Nanobody design against a Roseibium Gp49 family protein

Target, a Gp49 family protein from Roseibium (possibly a single domain): MRANEGEVDQMIEREIFHHYPGSTVVGCVLVTGFGYQAHGFSIAGDPDGFDLERGMEIARRNARCRLNGLEAYCRLKEKVEIR

Starting nanobody, numbered sequentially: QVQLVESGGGPVEAGGSLRLSCAASGRTLDDYDLAWFRQAPGKEREFLSVLYWSSGRTSIADSVKGRFTMSRDPAKITVYLQMNGLKPEDTAVYYCAARKVTGIYYGRRPKGYDDWGQGTQVTVSS

Predicted complex (target, then binder):
């Protein structure tokens, strides 16, 4: 069970997507309510396999993974910080 | 590595139907794409369909759209290829393939897939 996933999703205020023209690159930015913005990208290595919806899914997943890493770091730091 | 085992092939008359199965084992499939390819004698492997395990969404090759459908059973960790209206030109070895997706994907090319089954023969008679 991934308990952290619900907490990360609550931090996200906005999702921004962009398909870079002339490429198979799709980017995602997850904007949080506390000023941080996490990014992620996806690339189709074969042009005929490009699928915009799939690219958006992967880009968002990668951006979201960055937020998960930060939350895990903060939890660990809180356990050792009392001052 | 994902281990893949295809089944359900065999002889069938033109106009008939078959359902192929591909059982996956060895790991969870959360970030995997699973695909069906086929290879007729003397030809290169041809993309048929891909299923994105994370969402269950599928994409299918135009050449078989309307006749072939890909699906899954999450409890059995199995994907299926339902083949209807079979024609002699559908005769081939059918392969299941899998890829863990991390950022770059090759949805329709064999080189994009790391794990392959041994294949199951489908033979469609006139």

All structures and binding effects described here are computed predictions, not measurements.

Variant 1. Y52A/Y105V underperforms the starting design in silico by a wide margin. Originally, binder Y52 in CDR2 rests against target R54, while Y105 in CDR3 lies among target I43, A44, R54, G55 and I58. The variant has no reliable pose. Shrinking both rings probably removes too much contact surface, though their separate effects are unknown.

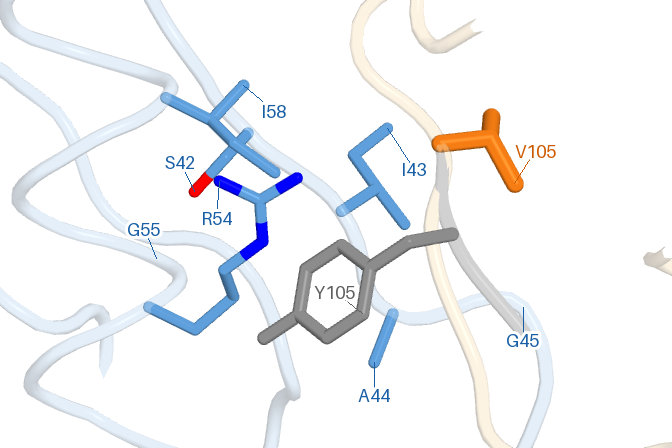
Y105V near target I43, R54 and I58, with the old side chain gray, the new one orange and target residues blue. The close-ups each come from a single predicted structure, whose polar contacts are dashed; the text counts only contacts that most of the models share.

Variant 2. S54E leaves predicted affinity essentially unchanged and is not kept. The CDR2 serine only grazes target R54, whereas glutamate forms salt bridges with target R54 and R61. The cost of desolvating and ordering these flexible charged groups may cancel the benefit.

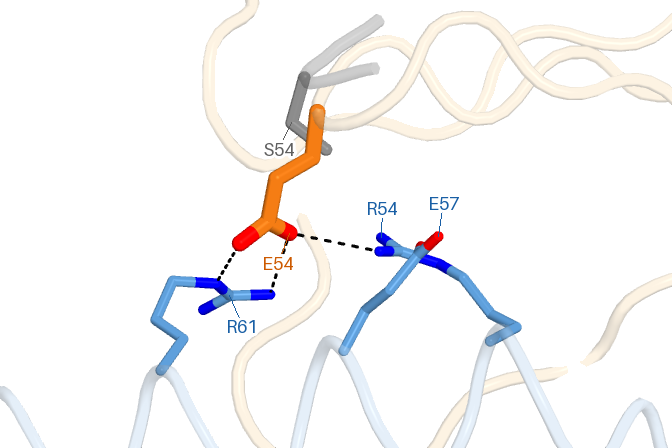
S54E with target R54, E57 and R61.

Variant 3. With D33E/R108S, predicted affinity decreases sharply. In the starting design, CDR1 residue D33 forms a salt bridge with target R54, and R108 in CDR3 hydrogen-bonds to the target loop at D46 and D48. No dependable pose emerges. The longer acid may misalign the bridge, or serine may offer the loop too little.

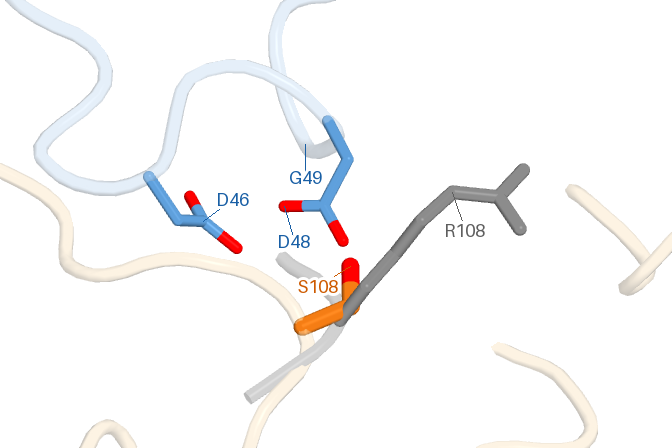
R108S overlaid on the earlier pose, with target D46, D48 and G49.

Variant 4. S54A/R57D strongly underperforms in silico, and its placement is uncertain. Binder S54 makes little contact, but R57, also in CDR2, pairs with E53 and E57 on the target helix. Aspartate would face those acids with a like charge, making repulsion the likelier explanation.

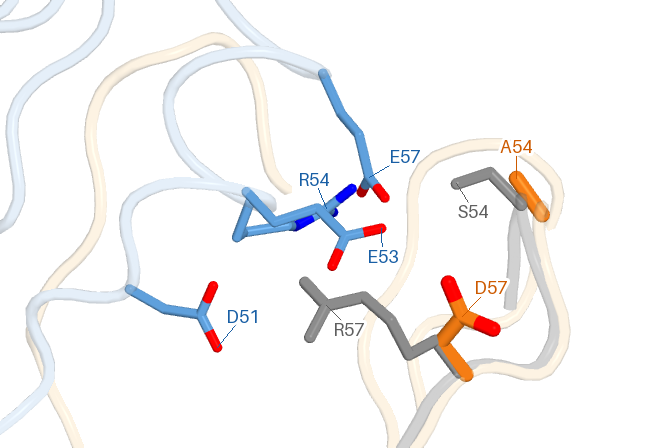
S54A/R57D overlaid on the earlier pose, with target D51, E53, R54 and E57.

Variant 5. Predicted affinity decreases with T102V/R108Y. In CDR3, T102 only brushes target R61 and N62, while R108 lies along the loop bearing target D46 and D48. The variant cannot be placed with confidence. Tyrosine may suit that acidic loop less well than arginine, but valine could also contribute.

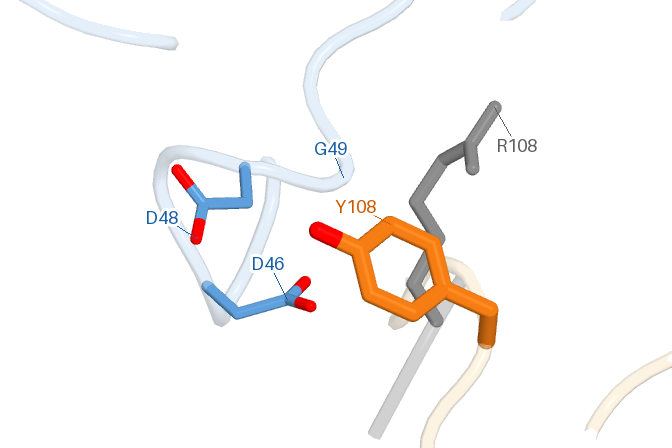
R108Y with target D46, D48 and G49.

Variant 6. Y105R/Y106M/R108G brings a large decrease in predicted affinity. These binder residues cover the target from I43 to G49, with Y105 also reaching the helix. No convincing pose remains. Losing both CDR3 rings plausibly strips away nonpolar packing, and glycine may loosen the loop further.

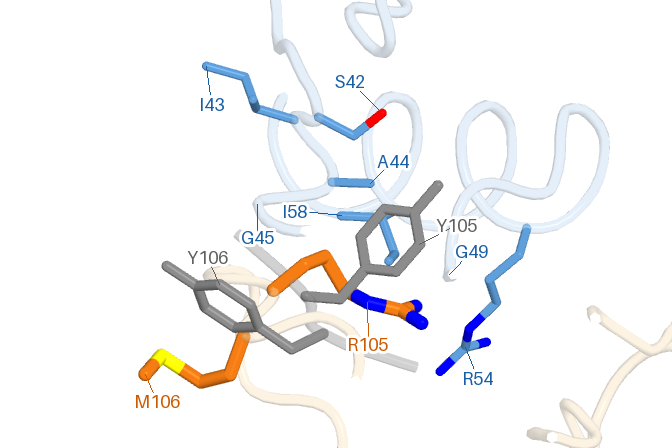
Y105R/Y106M with target I43, G45, G49, R54 and I58.

Variant 7. S59R/Y105S outperforms the starting design in silico and becomes the best design so far. In CDR2, S59 has no lasting contact, whereas arginine forms salt bridges with target D51 and E53. S105 only skims target I43 and G45, but the pose shifts and binder Y106 takes over the place Y105 held. Target R61 loses its bridge to binder D31 and gains hydrogen bonds to the backbone of binder V101 and G103. The added charge pairing and the substitute tyrosine could explain the result, though neither mutation is tested alone.

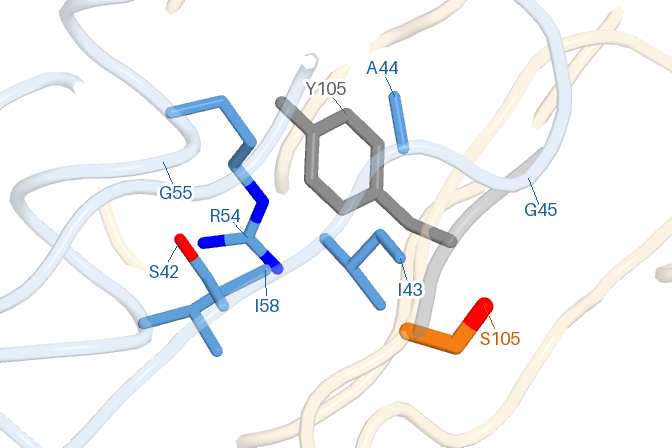
Y105S with target I43, G45, R54 and I58.

Variant 8. V101F/R109K falls far below the best design so far in predicted affinity. Within CDR3, V101 sits against target I58 and R109 against target D46. The variant has no trustworthy pose. Phenylalanine may crowd the helix, or lysine may fail to reproduce the packing of arginine's flat guanidinium group.

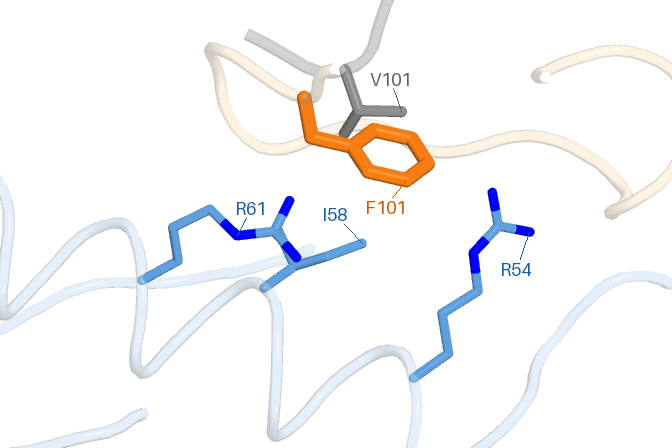
V101F with target R54, I58 and R61.

Variant 9. D33Q alone causes a steep decrease in predicted affinity, leaving the pose unresolved. Glutamine can hydrogen-bond but lacks the charge for binder D33's salt bridge with target R54. Together with variant 3, where glutamate keeps the charge, this suggests that short reach may matter as well.

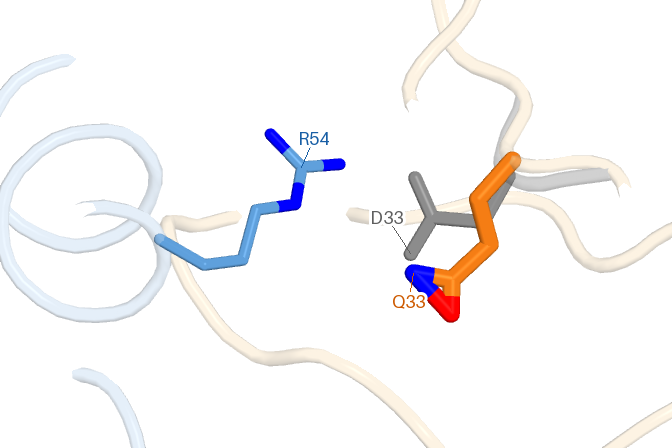
D33Q overlaid on the earlier pose, with target R54.

Variant 10. Y106P/R108D underperforms heavily in silico and yields no credible pose. Binder Y106 now packs between the target's strand and helix, with backbone hydrogen bonds to target I43 and G45. Proline removes both the ring and the backbone NH, while aspartate at 108 would approach target D46 and D48. Either could be disruptive.

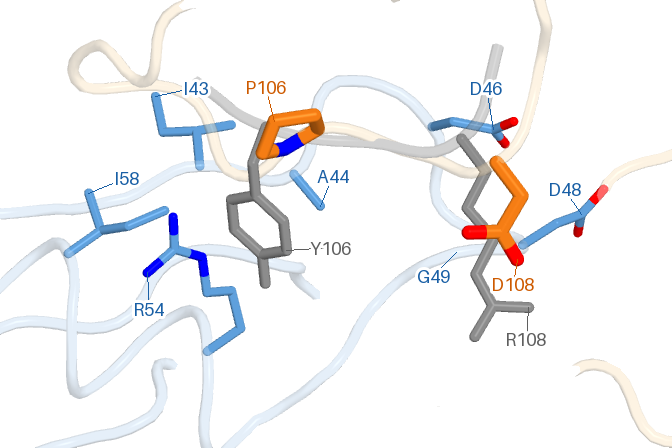
Y106P/R108D with target I43, D46, D48, R54 and I58.

Variant 11. Predicted affinity increases with T102D, which is carried forward. Threonine and aspartate both make only glancing contact with target R61, so direct contacts do not explain the gain. Longer-range attraction to the arginine, or an effect on CDR3 shape, is possible.

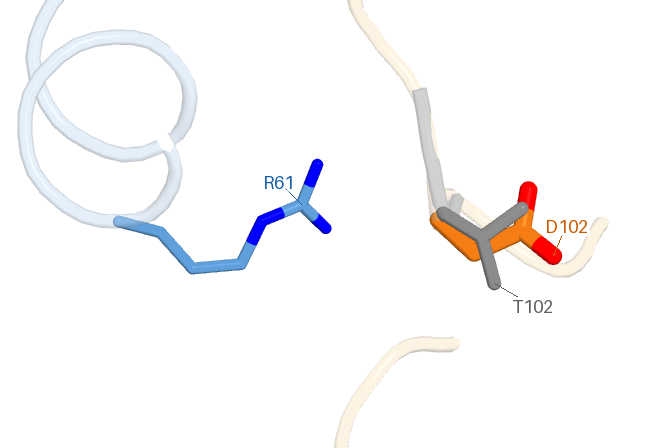
T102D with target R61.

Variant 12. D102Y/I104L underperforms the best design so far in silico. Binder position 102 stays marginal to target R61 but loses its charge. At 104, leucine keeps isoleucine's contact with target F41 and its backbone bond to target I43, yet no longer packs against I43. Binder R57 also loses its bridge to target E57. Branching at 104 may matter, although the mutation is not isolated.

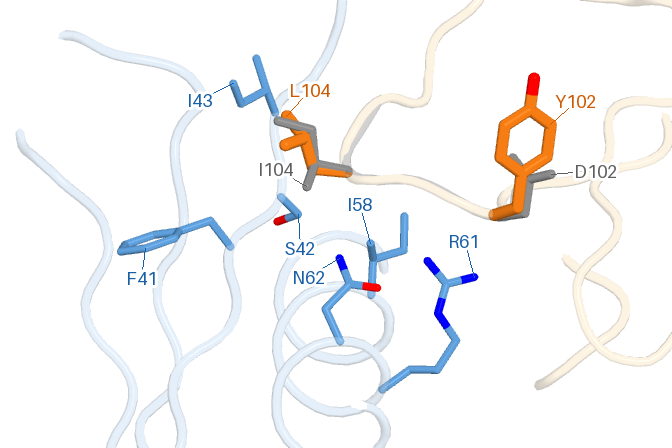
D102Y/I104L with target F41, I43 and R61.

Variant 13. S54A/S105L performs about the same in silico and is set aside. Alanine gives up the hydrogen bond that binder S54 now makes to target R54, while leucine adds packing against target I43. The effects may cancel, or both may be small.

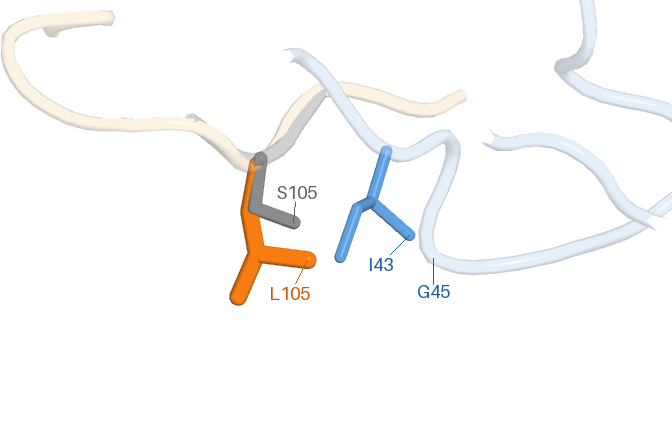
S105L with target I43 and G45.

Variant 14. For D31E/D102A, predicted affinity decreases substantially. Binder D31 hardly reaches target R61, and the longer glutamate forms a salt bridge with it. Position 102 remains at the fringe of that arginine. The contacts do not account for the decline, though losing D102 would fit variants 11 and 12.

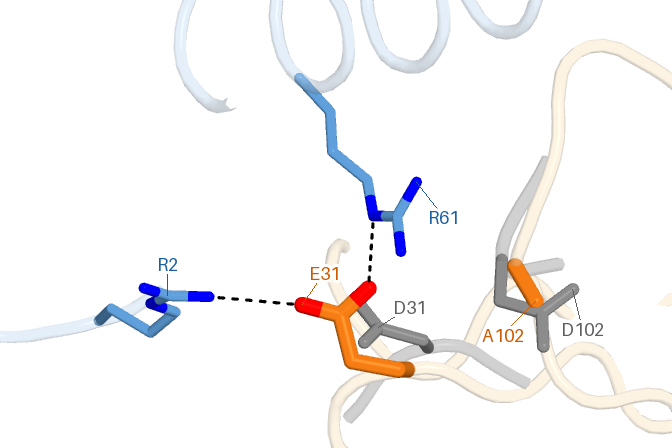
D31E/D102A with target R2 and R61.

Variant 15. V101E markedly underperforms in silico. Glutamate forms salt bridges with target R54 and R61 but abandons valine's packing on target I58 and its backbone bond to R61. Binder Y52 also loses target D51, and binder G103 its bond to R61. Despite some added CDR3 packing elsewhere, a charge appears to be a poor substitute for a compact nonpolar group here.

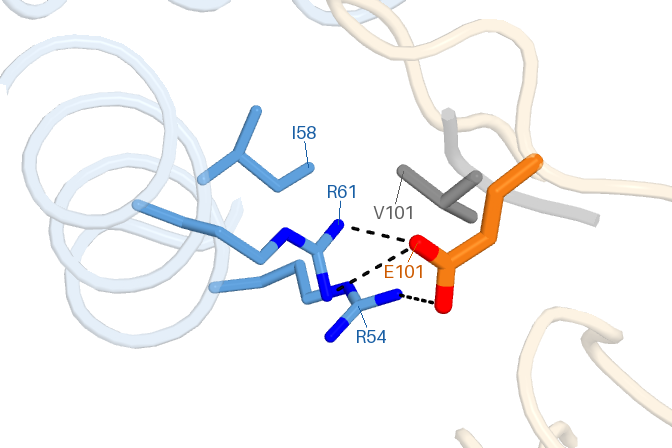
V101E with target R54, I58 and R61.

Variant 16. Y52N produces a large decrease in predicted affinity, with no settled pose. Binder Y52 hydrogen-bonds to target D51 and packs against D51 and R54. Asparagine is polar but probably too short to do both jobs, consistent with the result for alanine in variant 1.

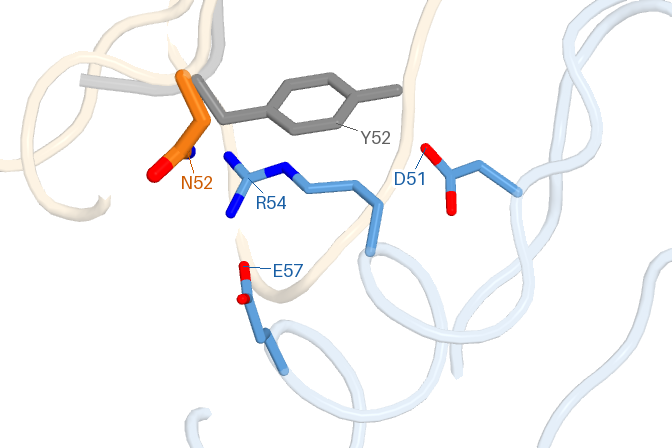
Y52N overlaid on the earlier pose, with target D51, R54 and E57.

Variant 17. D31F/S54E/S105F outperforms the best design so far in silico, and all three mutations are kept. Where binder D31 barely meets target R61, phenylalanine spreads across target R54, E57, I58 and R61. F105 adds packing on target I43, while binder E54 loses serine's hydrogen bond and has no steady partner. Covering I58 and the aliphatic stems of its charged neighbors is a plausible source of the gain, but no mutation can be credited individually.

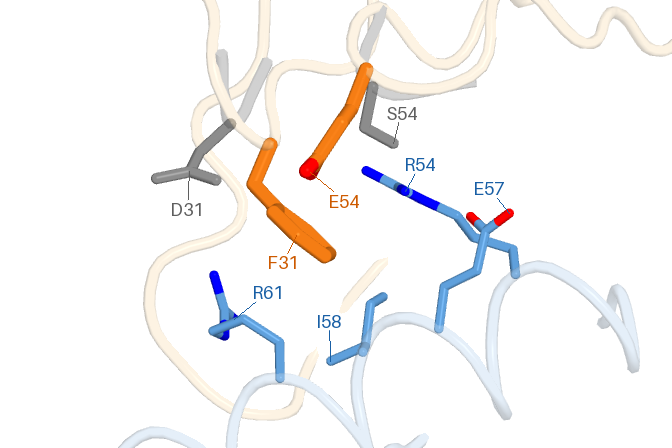
D31F/S54E with target R54, E57, I58 and R61.

Variant 18. S55D/R108Q lowers predicted affinity and is not kept. In CDR2, S55 lightly touches target E57, and aspartate brings a like charge close to target E53 and E57. Binder R57 and R59 lose their bridges to E57 and E53 respectively, and Y52 its hydrogen bond to target D51. Q108 retains arginine's loop contacts, so repulsion at 55 seems the likelier cause, though the lost positive charge may contribute.

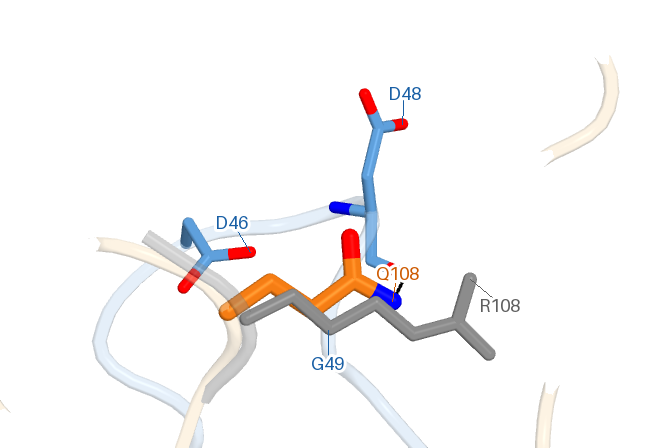
R108Q with target D46, D48 and G49.

The best design overall is variant 17, carrying D31F/S54E/S59R/T102D/Y105F relative to the start. It far outperforms the starting nanobody in silico, with a moderately confident predicted interface.

Final sequence: QVQLVESGGGPVEAGGSLRLSCAASGRTLDFYDLAWFRQAPGKEREFLSVLYWESGRTRIADSVKGRFTMSRDPAKITVYLQMNGLKPEDTAVYYCAARKVDGIFYGRRPKGYDDWGQGTQVTVSS

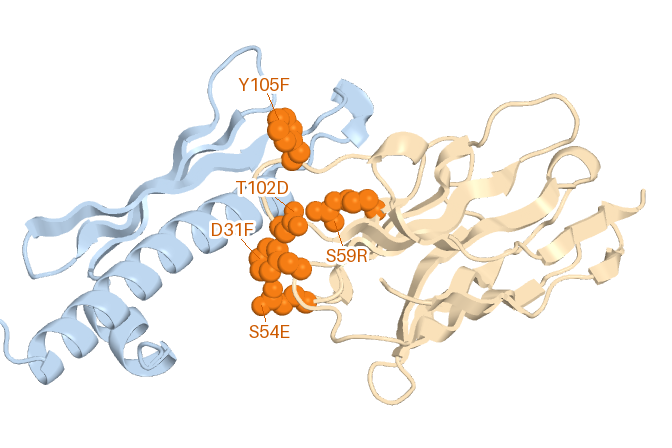
The final complex, with the target pale blue, the binder pale orange and side chains that differ from the start as orange spheres.

The predictions favor a CDR3 that pairs its backbone with target I43 and G45 and sets a tyrosine, finally Y106, between the strand and the helix. Around it, binder I104 and F105 cover target F41 and I43, while compact V101 and aromatic F31 cover target I58 and its surroundings. Target R54 is best served by the short acid D33 and the ring of Y52. The target's acidic patch of D51, E53 and E57 suits arginines at binder 57 and 59. No variant replacing R108, beside target D46 and D48, improves the prediction. Aspartate is favored at binder 102 despite little contact, and position 54 appears tolerant.

The predictions argue against shrinking binder Y52, neutralizing D33, putting an acid at 101, or removing the central tyrosine with no neighbor to replace it. Acids at binder 55, 57 or 108 also look unfavorable, though each is tested only in combination. Extra salt bridges to target R54 and R61 do not by themselves bring higher predicted affinity.